# Substitutions in a nanobody against a bacterial phenylacetic acid degradation protein

Target, phenylacetic acid degradation protein: MPIYQIDGLTPVVPEESFVHPTAVLIGDVILGKGVYVGPNASLRGDFGRIVVKDGANIQDNCVMHGFPEQDTVVEEDGTYWS

Starting nanobody, numbered sequentially along the chain: EVQLQASGGGLVQAGGSLRLSCAASGSIRRIFTMAWYRQSPGKERELVAKSADSLTYYADSVKGRFTISNDAAKNTVDLQMNSLKPEDTAVYYCNAVVQDKNRPEHVLERVWGQGTQVTVSS

Predicted starting complex, target first:
């Protein structure tokens, strides 16, 4: 399972969202409804919170980093590629 | 258990360079992220640089002056600090997010090293 907890924080993945089996979610990650996380994407909430709002799309092979004291946000219906 | 050991701090004049090193040891299955933080007196600890997979991050205050590099064979991360300023004076701490062989596969562990003092004189 590509979902990891750190410091008691586990990524929140609603039933209405899809996370590809090869994607990696770590720590303080919050997905909204209708979110798509593509193959080999890496959402790293180990050094800050990542918020992926409803309907957003995280493209294949993307890597997102969290940063202290501020959220890293993909807006509603947005598309993230890195 | 996993342990981190930081070294390389010291006193240097403004404009000088220092190289910090952090070594991870113990029951390591996988290292997910290695990072350097710093803390100045009276301030909160701040992220300076981190390295995860193929990506690196630098705080705006150190971009172009500091370089983070990994040696996976030695489980080390170094921070090359060039063009040092008095504002860089702080205790520097390394941090890693690791998968410990002795813990459940999905539970990652955040490990801190001891601090190393960097003092930049004007």
């Amino acid at each position: 399972m590509p979902i990891y907890q750190i410091d008691g924080l586990t990524p929140v993945v609603p039933e209405e969202s899809f996370v590809h089996p090869t994607a990696v979610l770590i720590g303080d990650v919050i997905l909204g409804k209708g979110v798509y996380v593509g193959p080999n994407a890496s959402l790293r909430g180990d050094f800050g919170r990542i918020v992926v709002k409803d309907g957003a799309n995280i493209q294949d092979n993307c890597v997102m980093h969290g940063f202290p004291e501020q959220d890293t946000v993909v807006e509603e219906d947005g598309t993230y590629w890195s | 258990e996993v342990q981190l050991q930081a070294s390389g701090g010291g006193l240097v004049q403004a404009g000088g360079s220092l190289r910090l090193s952090c070594a991870a040891s113990g029951s390591i299955r996988r290292i997910f992220t290695m990072a350097w933080y710093r803390q100045s007196p009276g301030k909160e600890r701040e992220l300076v640089a981190k390295s995860a997979d193929s990506l690196t991050y630098y705080a705006d205050s150190v971009k172009g002056r500091f370089t983070i590099s990994n040696d996976a064979a030695k489980n080390t991360v170094d921070l090359q600090m060039n063009s040092l300023k008095p504002e860089d004076t702080a205790v520097y701490y390394c941090n890693a997010v690791v998968q410990d062989k002795n813990r459940p596969e999905h539970v990652l562990e955040r490990v801190w090293g001891q601090g190393t003092q960097v003092t930049v004189s004007s």

None of these binders has been made or tested, so every structure and binding effect is a prediction.

## Val107→Ala

Is Val107→Ala bad news for binding?

Prediction: No, it's neutral news. Valine rests against target Gln5, while the shorter alanine hardly reaches it, so this side-chain contact seems to matter little. The starting design remains the baseline, our best design so far.

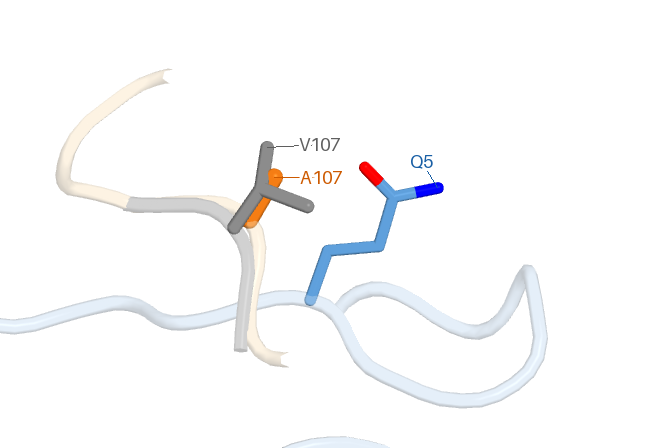
Val107→Ala beside target Gln5, with the old side chain gray, the new one orange and the target blue. The close-ups each come from a single predicted structure, whose polar contacts are dashed; a bond that most other predictions lack is treated as absent in the text.

## Glu105→Met and Leu108→Ala

Are Glu105→Met and Leu108→Ala beneficial together?

Prediction: No, they are highly detrimental. Glu105 only grazes target Tyr4, but Leu108 lies against target Tyr4 and Ile6 and pairs its backbone with Gln5. The mutant cannot be placed reliably. Losing leucine's hydrophobic bulk is the likelier cause, though the pair doesn't isolate it.

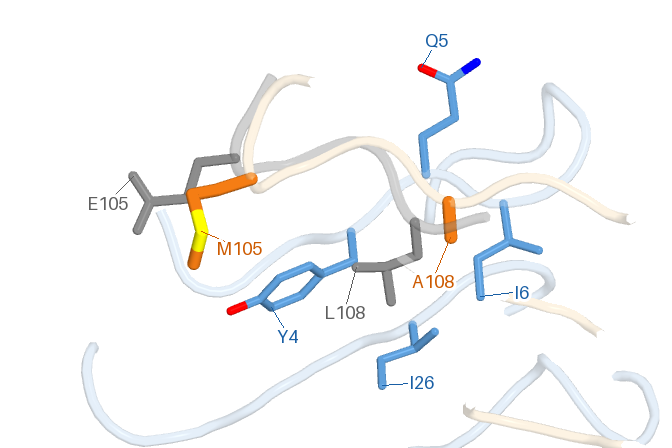
Leu108→Ala and Glu105→Met near target Tyr4, Gln5, Ile6 and Ile26.

## Asp53→Phe and Arg110→Val

Do Asp53→Phe and Arg110→Val cost us anything?

Prediction: Yes, a great deal of binding is lost. Asp53 forms a salt bridge with target Arg44. Arg110 forms another with target Asp7 and also contacts Ile6 and the Asp46 backbone. Neither replacement is charged, which may explain why no convincing bound structure emerges.

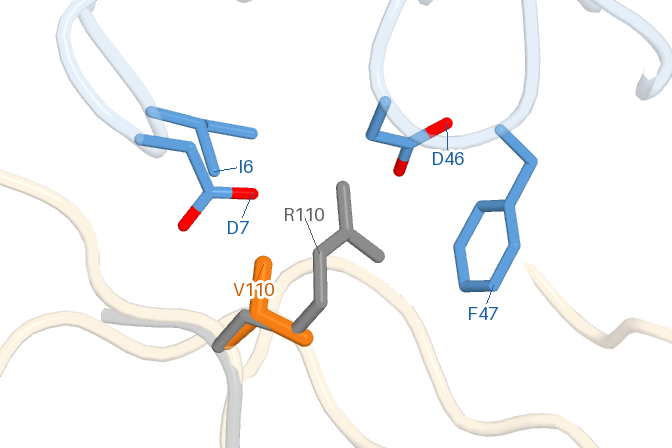
Arg110→Val, overlaid on the earlier pose, near target Ile6, Asp7, Asp46 and Phe47.

## Leu55→Phe

Where does the Leu55→Phe mutant stand?

Prediction: Level with the baseline, which stays. In the CDR2 loop, leucine touches target Val63 and His65, and phenylalanine keeps only His65. The larger ring appears to fit without adding anything.

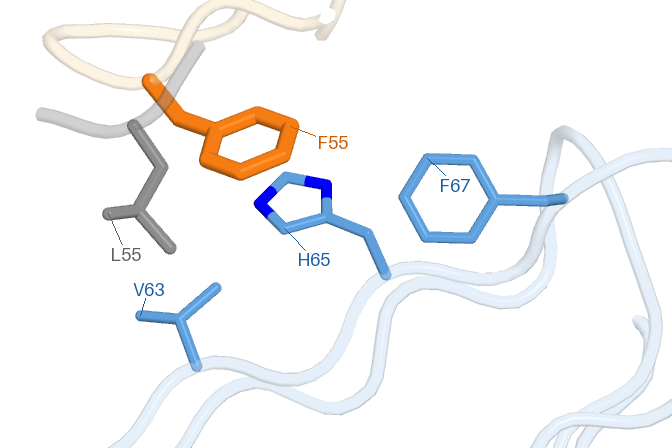
Leu55→Phe near target Val63, His65 and Phe67.

## Val97→Ile

What's the verdict on Val97→Ile: tighter, looser or the same?

Prediction: Tighter, and this becomes the baseline. In CDR3, valine contacts target Ile6, Asp46 and Phe47; isoleucine keeps Ile6 and Asp46. Elsewhere, binder Thr33 settles against target Asp46, and binder Lys50 and Ala52 make new contacts with target Phe47 as binder Leu47 leaves it. The extra carbon may help by adjusting how the surrounding interface sits.

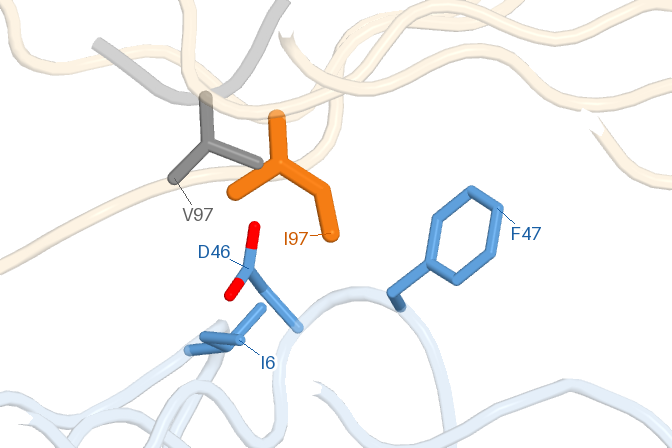
Val97→Ile near target Ile6, Asp46 and Phe47.

## Leu108→Val

Say we introduce Leu108→Val: gain, loss or no real change?

Prediction: A large loss, with no dependable bound structure. Leucine covers target Tyr4 and Ile6 while its backbone hydrogen-bonds to Gln5 and Asp7. Valine is also hydrophobic, but shorter and branched nearer the backbone. As the earlier alanine mutant hints, reach probably matters here.

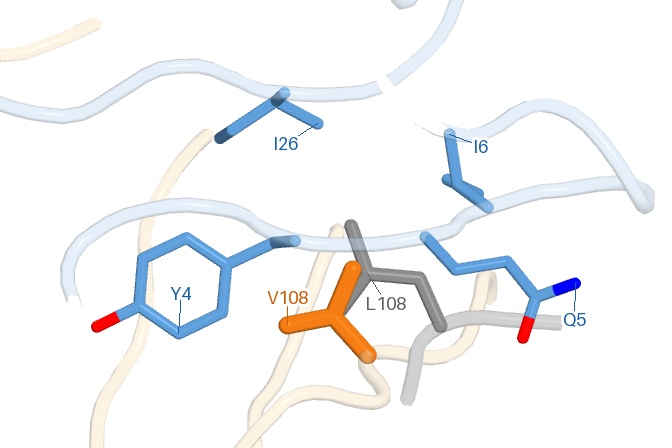
Leu108→Val near target Tyr4, Gln5, Ile6 and Ile26.

## Asp53→Ser and Ile97→Leu

Are Asp53→Ser and Ile97→Leu bad news?

Prediction: Yes, binding suffers badly, and the mutant's placement is uncertain. Serine cannot replace the salt bridge to target Arg44, and leucine's different branching may fit poorly against target Ile6 and Asp46. Either substitution could be responsible.

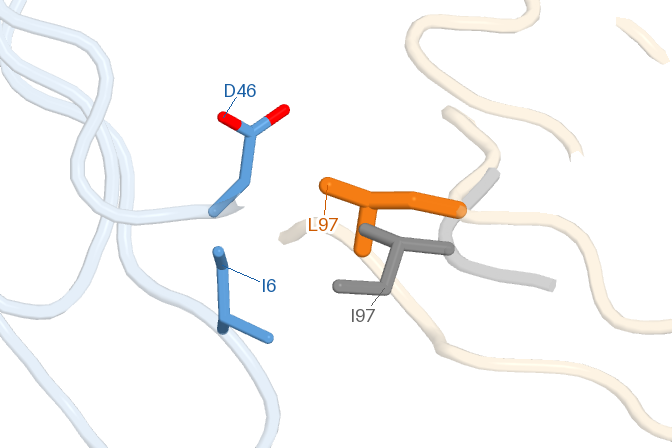
Ile97→Leu near target Ile6 and Asp46.

## His106→Leu and Glu109→Thr

Can His106→Leu with Glu109→Thr be regarded as beneficial?

Prediction: Yes, and both join the baseline. Leu106 keeps histidine's contact with target Tyr4 and its backbone bond to Gln5, and adds Pro2. Position 109 only brushes target Asp7 either way, but threonine removes a negative charge near that acid. Better packing, less repulsion or both could contribute.

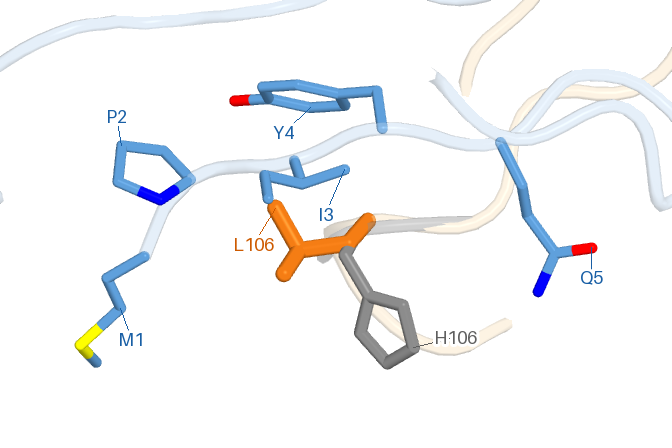
His106→Leu beside target residues Met1 through Gln5.

## Ala52→Val

Does Ala52→Val cost us anything?

Prediction: Yes, binding weakens. Alanine sits against target Phe47, whereas valine meets target Arg44. Binder Phe32 and Thr33 also stop packing against target Asp46. The added bulk seems to disturb a close fit, and new contacts elsewhere don't compensate.

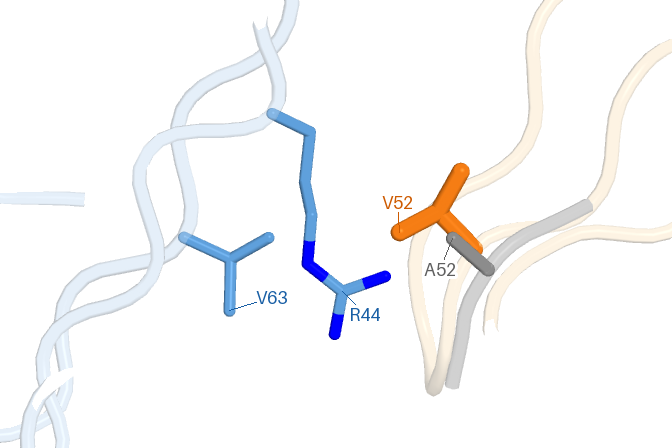
Ala52→Val near target Arg44 and Val63, with the old binder overlaid on the new pose.

## Tyr57→Val and Glu105→Leu

Where do Tyr57→Val and Glu105→Leu leave us?

Prediction: Behind the baseline. Tyrosine spans target Phe47, Phe67, Pro68 and Glu69, while valine contacts His65 and Phe67 in a shifted pose. Position 105 stays marginal, so the missing ring is the more plausible cause.

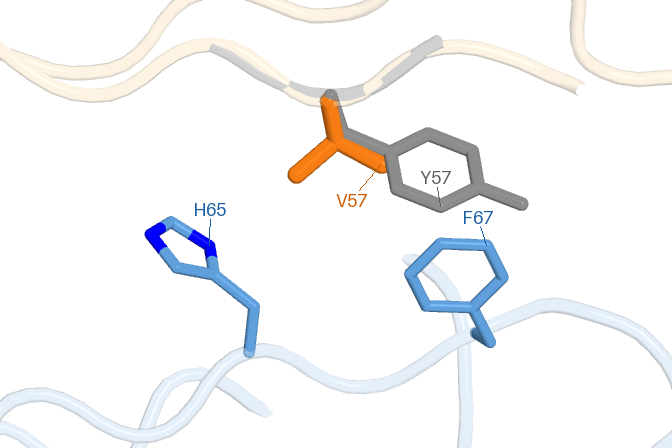
Tyr57→Val near target His65 and Phe67, with the old binder overlaid on the new pose.

## Lys50→Phe and Ser51→Asn

Lys50→Phe plus Ser51→Asn: tighter, looser or the same?

Prediction: Looser. Lysine both leans on target Phe47 and hydrogen-bonds to its backbone. Phenylalanine touches target Phe47 and His65, but its ring cannot donate that bond. Asn51 loses serine's faint contact with target Phe47, and the binder shifts. The lost bond may matter, though the two effects aren't separated.

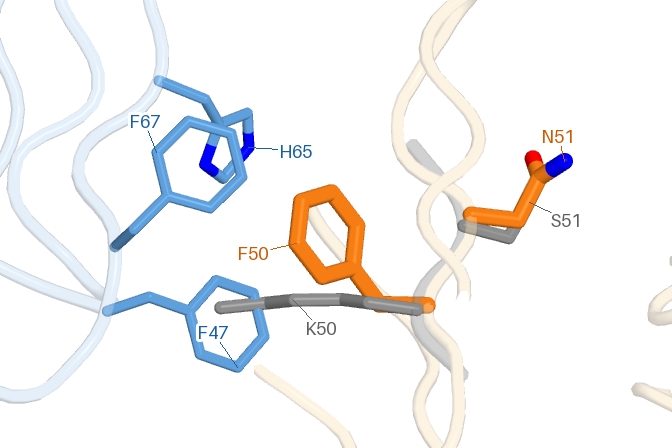
Lys50→Phe and Ser51→Asn near target Phe47, His65 and Phe67, with the old binder overlaid on the new pose.

## Asp53→Glu and Tyr57→Phe

Say we build in Asp53→Glu and Tyr57→Phe: gain, loss or no real change?

Prediction: No real change, so neither is kept. Glutamate preserves the salt bridge to target Arg44, and phenylalanine still covers target Phe47, Pro68 and Glu69, though not Phe67. The acid's length and tyrosine's hydroxyl both look negotiable.

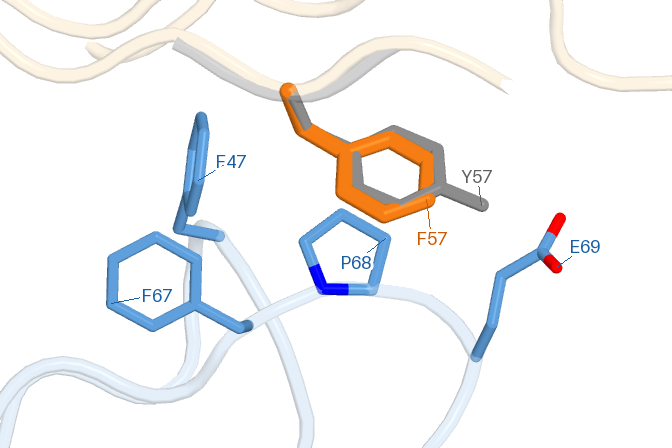
Tyr57→Phe near target Phe47, Phe67, Pro68 and Glu69.

## Asp53→Glu and Tyr57→Pro

Is Asp53→Glu with Tyr57→Pro bad news?

Prediction: Yes, binding suffers. Glu53 still pairs with target Arg44, but the binder moves and proline meets target His65 and Phe67, as valine does. Only position 57 differs from the previous mutant, which strengthens the case for an aromatic ring there.

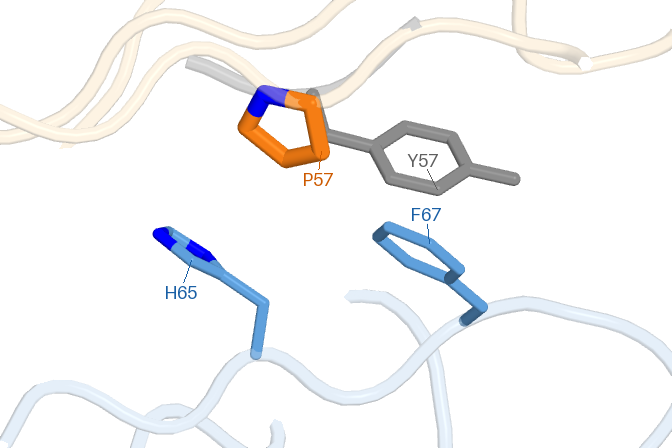
Tyr57→Pro near target His65 and Phe67, with the old binder overlaid on the new pose.

## Thr56→Ile and Arg110→His

Do Thr56→Ile and Arg110→His benefit binding?

Prediction: Yes, and both enter the baseline. Arg110 no longer has its original salt bridge, just a backbone hydrogen bond to target Asp7. Histidine keeps that bond and also nestles against Asp7. Position 56 hardly reaches target Phe47 and Phe67 in either form. The contacts point toward histidine, but isoleucine may contribute indirectly.

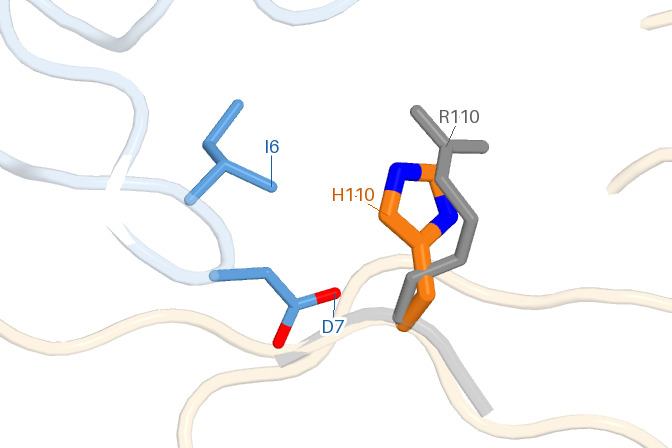
Arg110→His near target Ile6 and Asp7.

## Leu106→His

Does reverting with Leu106→His cost anything?

Prediction: No, binding holds, and the baseline keeps leucine. Histidine trades target Pro2 for Met1 and Ile3, retaining Tyr4 and the backbone bond to Gln5. This hints that Thr109 matters in the earlier paired gain, although the background has since changed.

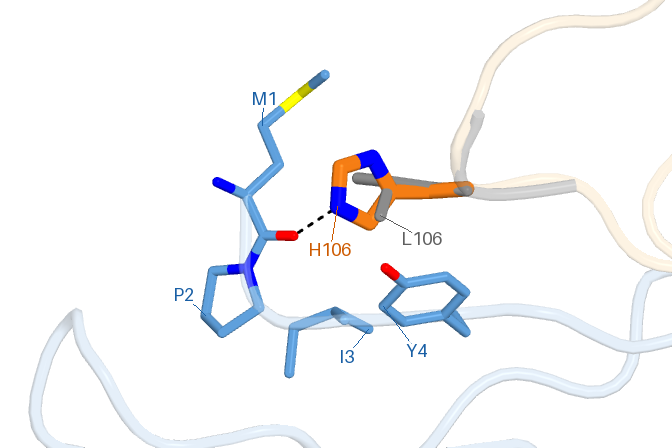
Leu106→His near target Met1, Pro2, Ile3 and Tyr4.

## Arg30→Ser and Lys50→Arg

Where does a mutant with Arg30→Ser and Lys50→Arg stand?

Prediction: Far behind the baseline. Ser30 removes a positive charge near target Arg44 and makes no lasting contact. Lys50 now bonds to the target's Asp46 backbone and touches Phe47. Arginine keeps Phe47 and forms a salt bridge with Asp46, but brings its own charge near target Arg44. Binder Phe32, Thr33 and Ala52 lose packing contacts, so crowding and repulsion may outweigh the new bridge.

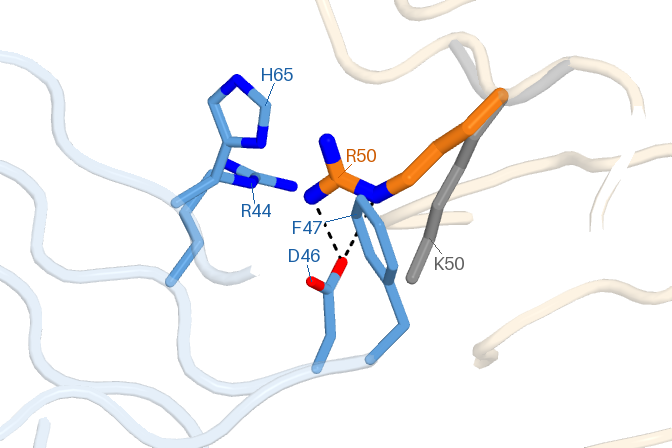
Lys50→Arg near target Arg44, Asp46, Phe47 and His65, with the old binder overlaid on the new pose.

## Leu106→Asn

What's the verdict on Leu106→Asn: tighter, looser or the same?

Prediction: The same, and leucine stays. Asparagine gives up target Pro2 but keeps Tyr4 and the backbone bond to Gln5. Backbone pairing seems to count for more here than side-chain identity.

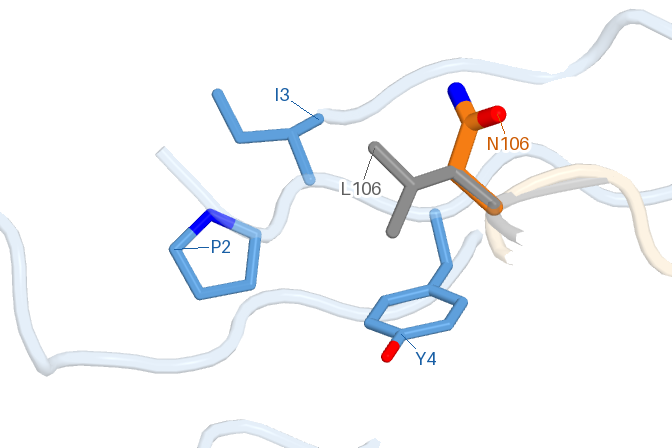
Leu106→Asn near target Pro2, Ile3 and Tyr4.

## Lys50→Trp

Say we introduce Lys50→Trp: gain, loss or no real change?

Prediction: A large loss. Tryptophan abandons lysine's contacts with target Asp46 and Phe47 for Val63 and His65. The binder repositions, and its Phe32 and Thr33 no longer press against target Asp46. The bulky ring probably cannot fit where slender lysine does.

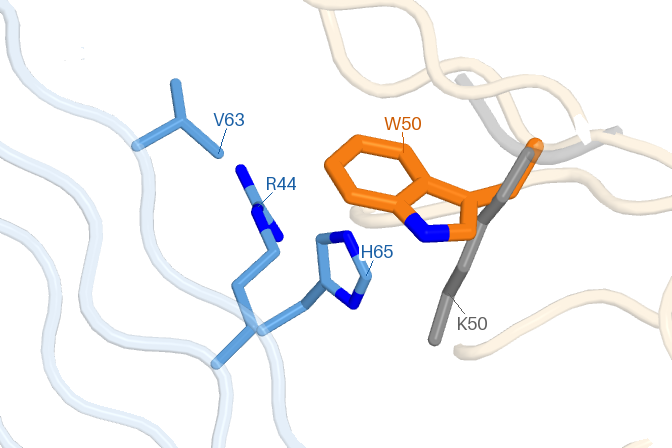
Lys50→Trp near target Arg44, Val63 and His65, with the old binder overlaid on the new pose.

## Thr109→Glu and His110→Arg

Are the reversions Thr109→Glu and His110→Arg bad news?

Prediction: Yes, binding suffers. Arginine keeps the backbone bond to target Asp7 but loses histidine's packing there. Glutamate, like threonine, scarcely touches Asp7, yet it restores a negative charge nearby. Either change could explain the decline.

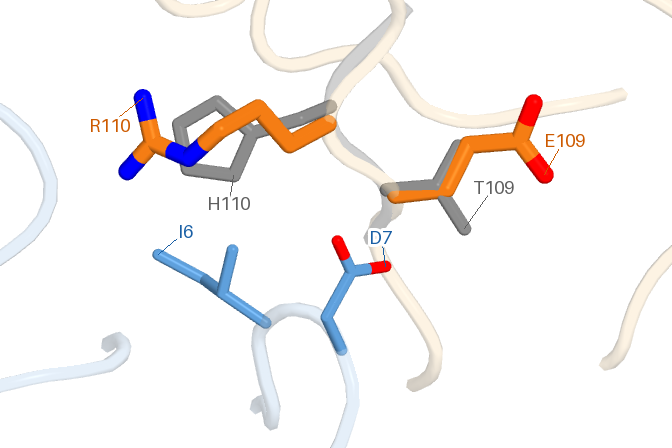
His110→Arg and Thr109→Glu near target Ile6 and Asp7.

## The final design and what the target wants

The best design carries Thr56→Ile, Val97→Ile, His106→Leu, Glu109→Thr and Arg110→His. It is predicted to bind far better than the start, with moderate confidence in the modelled interface.

Final nanobody: EVQLQASGGGLVQAGGSLRLSCAASGSIRRIFTMAWYRQSPGKERELVAKSADSLIYYADSVKGRFTISNDAAKNTVDLQMNSLKPEDTAVYYCNAIVQDKNRPELVLTHVWGQGTQVTVSS

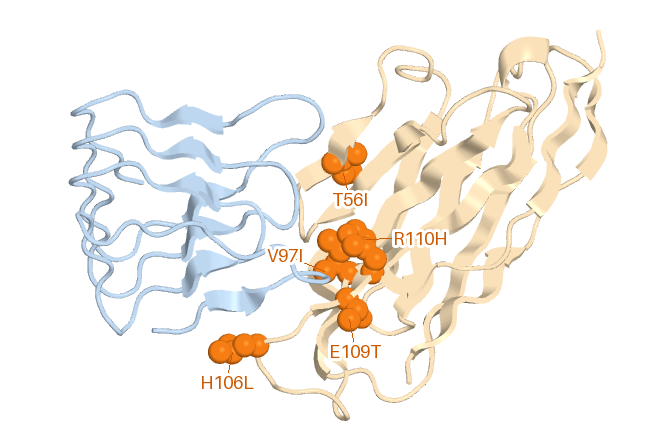
The final complex, with the target pale blue, the binder pale orange and substituted side chains as orange spheres.

The predictions favor a CDR3 that pairs its backbone with target Gln5 and Asp7 and places Leu108 against target Tyr4 and Ile6. Isoleucine is preferred over valine at binder position 97. Thr109 and His110 are favored together near target Asp7, while positions 106 and 107 tolerate the alternatives tried.

In CDR2, they favor slender Lys50 and small Ala52 against target Phe47, an acid at 53 facing target Arg44, and an aromatic ring at 57 across target Phe47 and the loop around Pro68. This arrangement keeps binder Phe32 and Thr33, in CDR1, against target Asp46.

The changes to avoid, by these predictions, are shortening Leu108, adding bulk at 50 or 52, removing the aromatic ring at 57 and, on evidence from paired substitutions only, dropping the charge at 53.